A minibinder for a TfoX N-terminal domain

A surface that mixes aromatic rings, flexible charged side chains and exposed backbone asks several things of a partner at once, because nonpolar groups must be covered without stranding their polar neighbors away from water. The site considered here, on a TfoX N-terminal domain-containing protein from Hyphomicrobiales, posed that problem for a 73-residue minibinder.

The target sequence was: MDAEGIRELFADILPVRVRRLFGGLGVYDGEMIFALVFKGDIYLKTSPATLEHFVAAGCRPFTYEARSRERALGYWSLPDAALDDTDTLRIWTNLAREAARQKASRLKPRGSRLRPPLP

The starting binder was: GPDDEPVELYVAYDPETEELLVYINGELVVRVPGAKPKKPGRVRMTRRFARDLVDLSKRNKEEFLEILNALLD

Predicted complex (target, then binder):
Amino acid sequence: MDAEGIRELFADILPVRVRRLFGGLGVYDGEMIFALVFKGDIYLKTSPATLEHFVAAGCRPFTYEARSRERALGYWSLPDAALDDTDTLRIWTNLAREAARQKASRLKPRGSRLRPPLP
Amino acid sequence: GPDDEPVELYVAYDPETEELLVYINGELVVRVPGAKPKKPGRVRMTRRFARDLVDLSKRNKEEFLEILNALLD
Repeated sequence: MDAEGIRELFADILPVRVRRLFGGLGVYDGEMIFALVFKGDIYLKTSPATLEHFVAAGCRPFTYEARSRERALGYWSLPDAALDDTDTLRIWTNLAREAARQKASRLKPRGSRLRPPLP
Repeated sequence: GPDDEPVELYVAYDPETEELLVYINGELVVRVPGAKPKKPGRVRMTRRFARDLVDLSKRNKEEFLEILNALLD
């Protein structure tokens, strides 16, 4: 799917910006990247908080081989059902945008350390 | 083609200028102000991938760091 096809796919959800990235395309909400397109497949940004949804749906991670290991780069495939249903696509797209926002703002500590409980 | 050739990306940090430094095959190609890698390191990739990482460092520093740290982890 080329850049025009990607803009059309997301048109009912948000106006996306599309740029070349990693031999494919990056998909942006303003300046915030939330998806990659590689070899015709769409991959959505994930976070630890959203990842369980992608695993449960049978999605696959986008990986790159580096230092003799496959490295997951924080993007997981879009379920095929989303390509045929705008409401489904909106749900998954909003998960990706939330994951992208979470990582952009993740500089604060979550809380103080707790003492281990006594035996 | 030449974009598919392997290159070595080397990542270092200059504490005096507080800049992340990126070298491709030993040549400094970009300084990223206000960025610090979790650790310095070397990783092989295609020239195309390295170029796109460098371009990303100029447009989206946070995503660049996240991807870079994942590659070097």

All structures and outcomes described here were computed predictions, and none was measured in a laboratory.

In the starting model, the binder met the target with its fourth strand, both helices, the loop between them and its C-terminus. Each design was made from, and compared with, the best one up to that point, called the baseline. Target residues are always identified as such below, and all others belong to the binder.

For the variant combining p.Arg59Trp and p.Glu63Leu, predicted affinity declined sharply. Arg59, in the first helix, had rested against the like-charged target Arg19. Glu63, in the second, had formed a salt bridge with target Lys45 and a hydrogen bond to target Tyr75, while lying against that ring and target Ile33. The variant could not be placed reliably on the target. Leucine's inability to make those polar bonds was a plausible cause, although the tryptophan may have contributed.

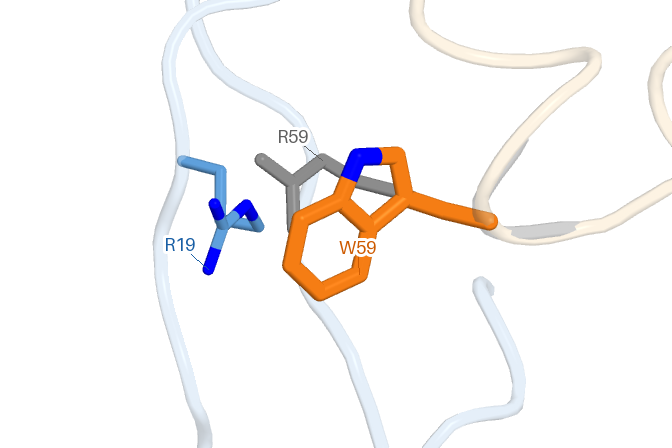
Close-up of p.Arg59Trp near target Arg19, with the variant laid onto the earlier pose, the old side chain gray, the new one orange and the target blue. The close-ups each come from a single predicted structure, whose polar contacts are dashed; some don't hold up in repeat predictions, and the text doesn't count them.

The binder with p.Asn60Gln was a far weaker predicted hit than the baseline. Asn60, in the loop between the helices, had hydrogen-bonded to the backbone of target Glu31. Glutamine offered the same amide one methylene farther out, yet gave no dependable complex, which suggested that the reach of the side chain mattered.

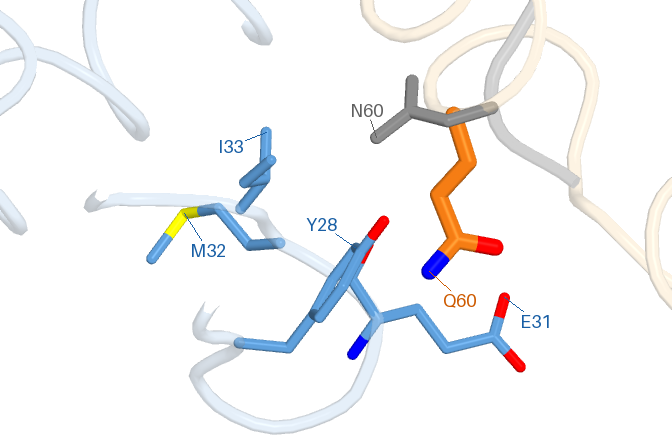
The p.Asn60Gln mutation beside target Tyr28, Glu31, Met32 and Ile33.

What p.Asp52Met and p.Asp73Glu together did to modelled binding was weaken it greatly. Asp52, in the first helix, had lain against target Leu21 and Phe22 and hydrogen-bonded to the latter's backbone. The terminal Asp73 had bonded through its own backbone to target Arg71. Both replacements were longer, but with the binding geometry now uncertain, their effects could not be separated.

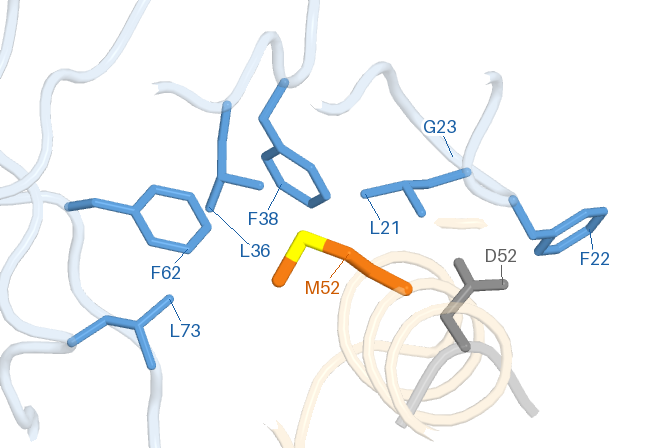
The p.Asp52Met mutation with target residues including Leu21, Phe22 and Gly23.

In terms of predicted binding, p.Met45Ala was a step backward from the baseline. Met45, on the fourth strand, had leaned on target Tyr64, and the variant had no well-defined placement. Methionine can mold itself to an aromatic ring, and alanine's methyl group was probably too short to do likewise.

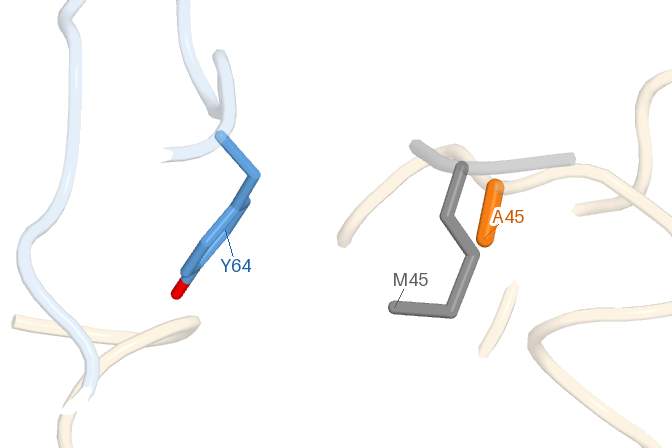
The p.Met45Ala mutation next to target Tyr64.

For the p.Arg59Thr variant, computed affinity improved. Arginine had held a positive charge close to target Arg19, whereas threonine made no persistent contact with the target. The gain therefore seemed to come from relief of repulsion, and this design became the baseline.

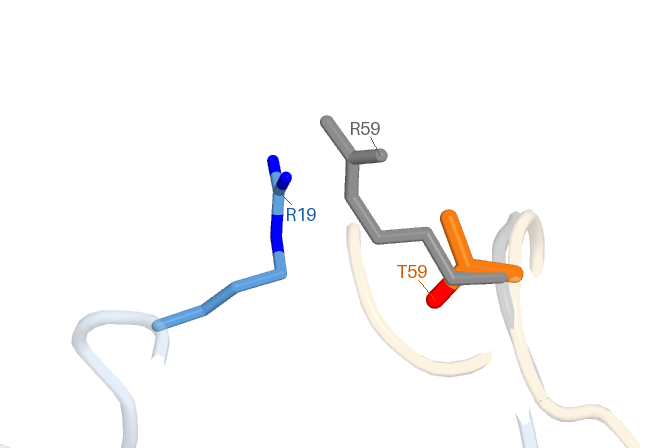
The p.Arg59Thr mutation near target Arg19.

With p.Leu53Gln and p.Asn60Ile, the binder was predicted to be a much weaker hit. Leu53, in the first helix, had offered a nonpolar surface to target Phe22, and Asn60 a polar amide to the backbone of target Glu31. The mutations reversed the character of both positions, and either mismatch could have explained why no credible complex emerged.

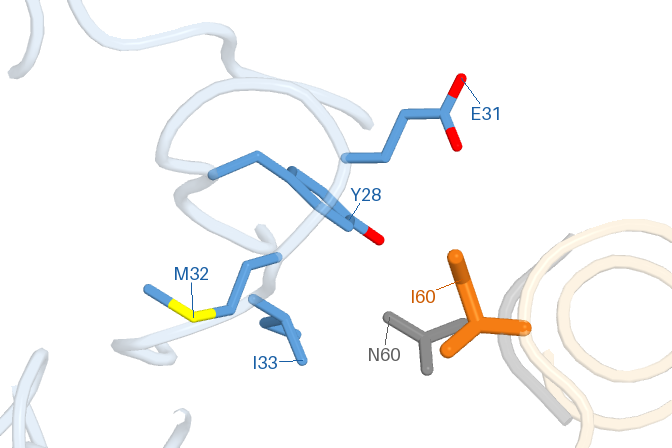
The p.Asn60Ile mutation, laid onto the earlier pose, with target Tyr28, Glu31, Met32 and Ile33.

The joint effect of p.Asn60Trp and p.Glu63Tyr was to weaken predicted binding severely. Bulky rings replaced the amide that had met the backbone of target Glu31 and the carboxylate that had engaged target Lys45 and Tyr75. No trustworthy arrangement was found, so crowding and lost polar bonds both remained possible causes.

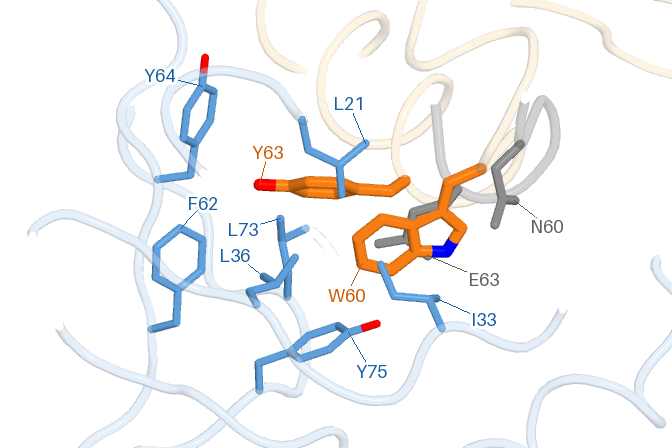
The p.Glu63Tyr and p.Asn60Trp mutations with target residues including Ile33, Leu73 and Tyr75.

In terms of modelled binding, p.Asp52Gly was an improvement over the baseline. Glycine gave up the hydrogen bond to the backbone of target Phe22 and only grazed that residue and target Leu21. Elsewhere, however, Arg48 settled against target Phe22 and Gly23, and Glu63 against target Lys45. Removing the aspartate may have allowed a closer fit, or spared the cost of stripping water from a charge beside nonpolar groups. Gly52 was carried forward with Thr59.

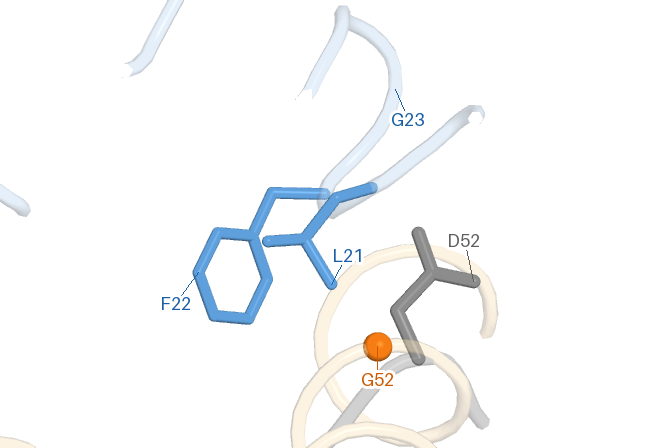
The p.Asp52Gly mutation beside target Leu21, Phe22 and Gly23.

For the p.Glu66Lys variant, expected affinity fell steeply. Glu66, in the second helix, had formed salt bridges with target Lys45 and Lys103. Reversing its charge presumably turned attraction into repulsion, and the model no longer positioned the binder with any certainty.

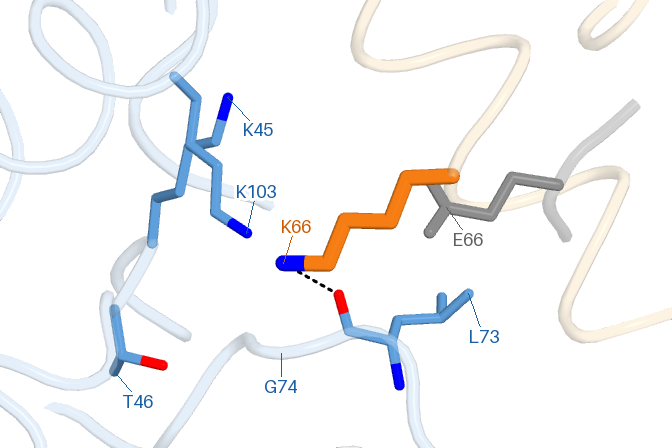
The p.Glu66Lys mutation with target residues including Lys45 and Lys103.

The binder carrying p.Thr59Lys and p.Lys61Tyr was a far weaker computed hit than the baseline. Thr59 had only brushed target Glu31, and Lys61, at the start of the second helix, had no lasting contact, so lost interactions hardly explained the unresolved complex. A positive charge restored near target Arg19 may have been unfavorable, but the lysine was not tested apart from the tyrosine.

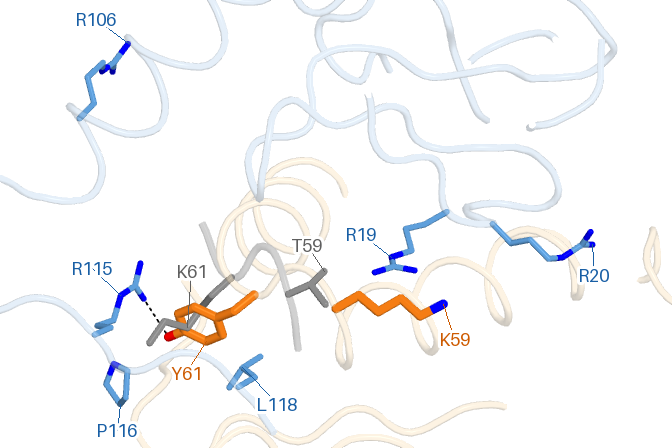
The p.Lys61Tyr and p.Thr59Lys mutations with target residues including Arg19, Arg20 and Arg106.

What p.Leu72Ala did to predicted binding was weaken it drastically. Leu72, at the end of the second helix, had made a backbone hydrogen bond to target Arg67. Alanine could in principle have kept that bond, so the contacts did not explain why the placement became unreliable. The leucine may have helped hold the helix end in position.

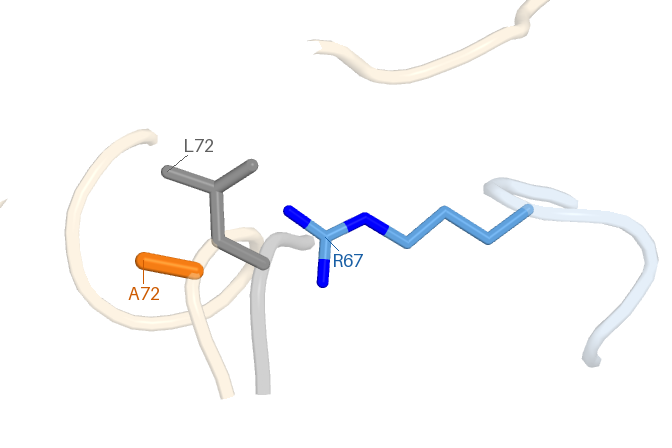
The p.Leu72Ala mutation near target Arg67.

For computed binding, p.Leu56Val was a long step backward. Leu56, in the first helix, had made only glancing contact with target Leu21, Phe22 and Ile33, yet the variant had no settled binding mode. Valine's shorter reach and lower preference for helices offered possible reasons.

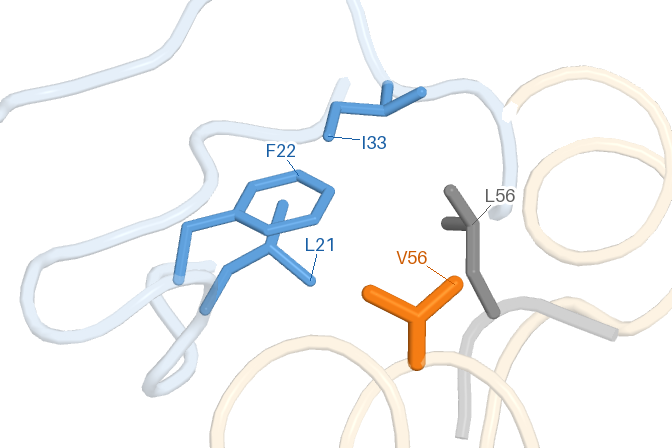
The p.Leu56Val mutation with target Leu21, Phe22 and Ile33.

For the variant with p.Gly52Asp and p.Asn60Gln, predicted affinity dropped markedly. In this baseline Gly52 lay lightly on target Leu21 and Phe22, while Asn60 hydrogen-bonded to the backbone of target Glu31 and Ile33 and nestled against the latter. The variant gave no convincing complex. Both incoming residues had already fared worse in single comparisons, so both probably contributed.

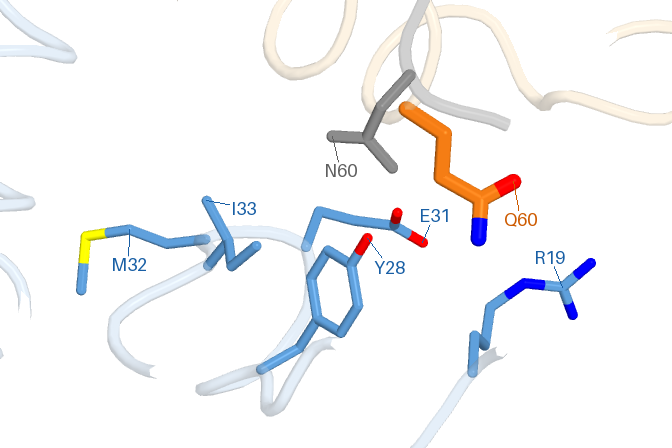
The p.Asn60Gln mutation with target Arg19, Tyr28, Glu31, Met32 and Ile33.

The binder with p.Phe49Ile was modelled as a much weaker hit than the baseline. Phe49, in the first helix, had lain against target Phe22 and Tyr64, and without it the binder's position was uncertain. Since isoleucine is also hydrophobic, the breadth and flatness of the ring appeared to matter in this aromatic cluster.

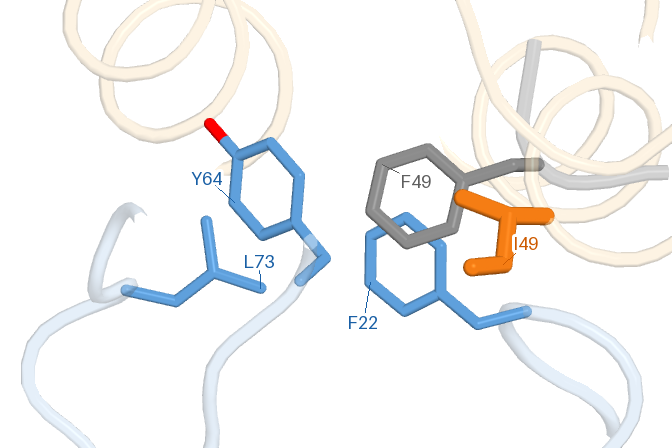
The p.Phe49Ile mutation among target Phe22, Tyr64 and Leu73.

Together, p.Ala12Gly and p.Gly52Asp greatly weakened expected binding. Position 12, in the first strand, had no regular target contact before or after. Asp52 regained its contact with target Leu21 and Phe22 and its hydrogen bond to the latter's backbone, while Glu62 lost its packing and salt bridge with target Arg106. The result agreed with the earlier preference for Gly52, although a glycine in the strand may also have loosened the fold.

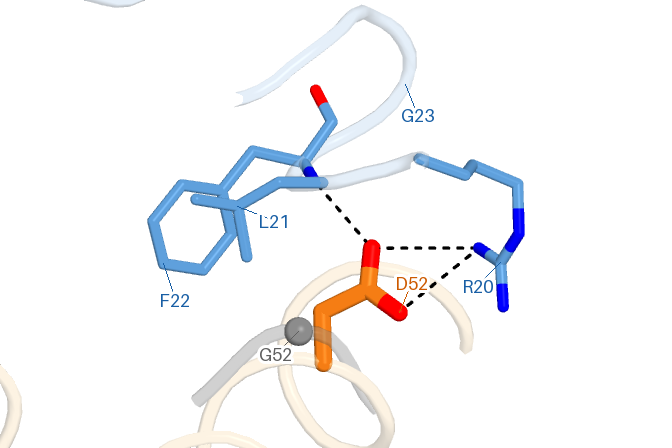
The p.Gly52Asp mutation beside target Arg20, Leu21, Phe22 and Gly23.

In terms of predicted binding, p.Lys61Pro with p.Asp73Gln was an improvement over the baseline. Pro61, like the lysine, made no sustained target contact, and Gln73 kept the backbone hydrogen bond to target Arg71. The binder shifted on the target and Glu62 lost its salt bridge with target Arg106, so the contacts did not account for the gain. Proline often suits the start of a helix and may have stiffened this one, but neither mutation could be credited alone. Both entered the baseline.

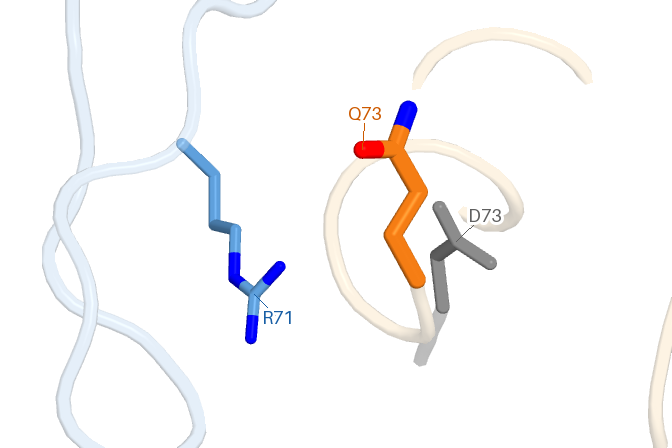
The p.Asp73Gln mutation next to target Arg71.

For the variant with p.Gly34Asp and p.Gly52Asp, modelled affinity declined steeply. In a loop, Asp34 rested against target Arg113, which glycine had scarcely reached, and Asp52 again met target Leu21 and Phe22 and bonded to the latter's backbone. Meanwhile Arg48 parted from target Phe22 and Gly23, and Leu56 from target Ile33. The aspartate at 52 again seemed to compete with neighboring packing, though Asp34 may have shared responsibility.

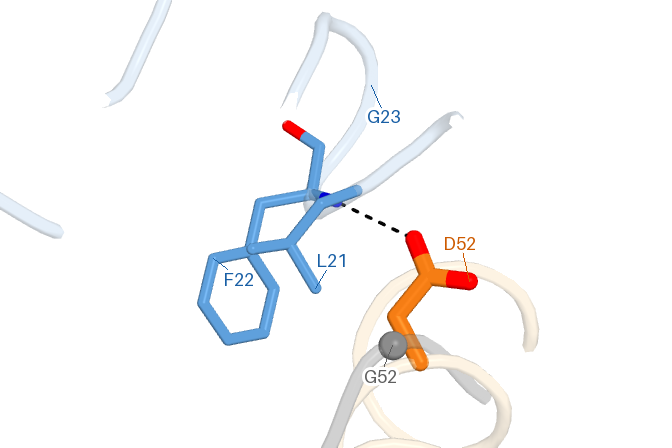
The p.Gly52Asp mutation with target Leu21, Phe22 and Gly23.

The binder with p.Val43Leu and p.Asn60Met was a far weaker predicted hit. Val43, on the fourth strand, had fitted against target Ala66 and Arg67, and Asn60 had bonded to the backbone of target Glu31 and Ile33. No reliable complex was obtained. Loss of the amide was a likely cause, but the larger leucine may also have fitted poorly.

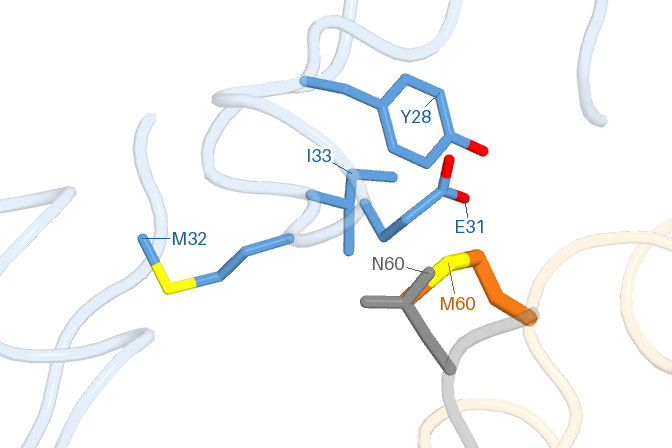
The p.Asn60Met mutation beside target Tyr28, Glu31, Met32 and Ile33.

What p.Leu71Thr did to computed binding was weaken it severely. Leu71, in the second helix, had covered target Tyr64, Ala66 and Leu73, and the variant found no secure position. The smaller, more polar threonine was probably a poor match for that nonpolar patch.

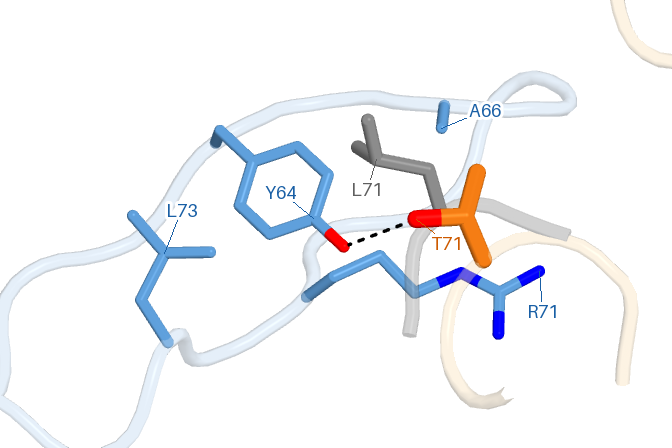
The p.Leu71Thr mutation with target Tyr64, Ala66, Arg71 and Leu73.

The best design overall carried p.Asp52Gly, p.Arg59Thr, p.Lys61Pro and p.Asp73Gln. It was predicted to bind far better than the starting binder, and its interface was modelled with confidence.

Its sequence was: GPDDEPVELYVAYDPETEELLVYINGELVVRVPGAKPKKPGRVRMTRRFARGLVDLSKTNPEEFLEILNALLQ

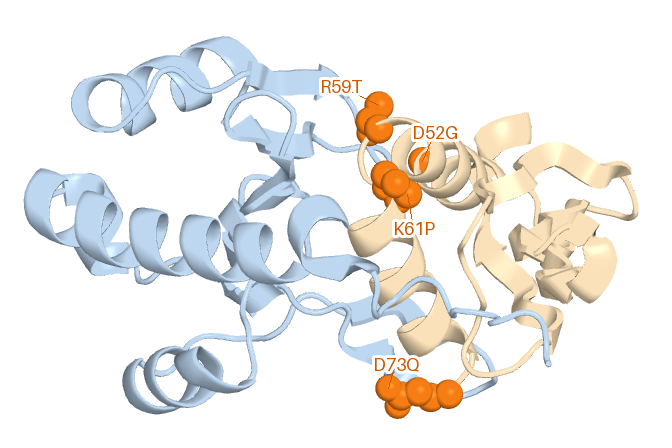
The whole final complex, with the target pale blue, the binder pale orange and the side chains that differ from the start as orange spheres.

The predictions favored a binder that covered target Phe22, Tyr64 and Leu73 with well-fitted nonpolar side chains. Single mutations supported an aromatic ring at 49, a long methionine at 45 and leucine at 71, along with leucines at 56, against target Ile33, and at 72. Shorter or beta-branched replacements at these positions all fared worse. Val43, Arg48 and Leu53 added packing, and the backbones of residues 46, 72 and 73 hydrogen-bonded to target Tyr64, Arg67 and Arg71, respectively.

Around that core, the predictions favored the short amide of Asn60 against the backbone of target Glu31 and Ile33, and a glutamate at 66 facing target Lys45 and Lys103. Glu63 appeared similarly suited to target Lys45 and Tyr75, though it was never changed alone. Glycine was preferred at 52, a small neutral threonine at 59, and Pro61 with Gln73 as a pair. The features to avoid were positive charge at 59 or 66, a longer or nonpolar side chain at 60, and aspartate at 52, whose hydrogen bond seemed to cost more than it returned.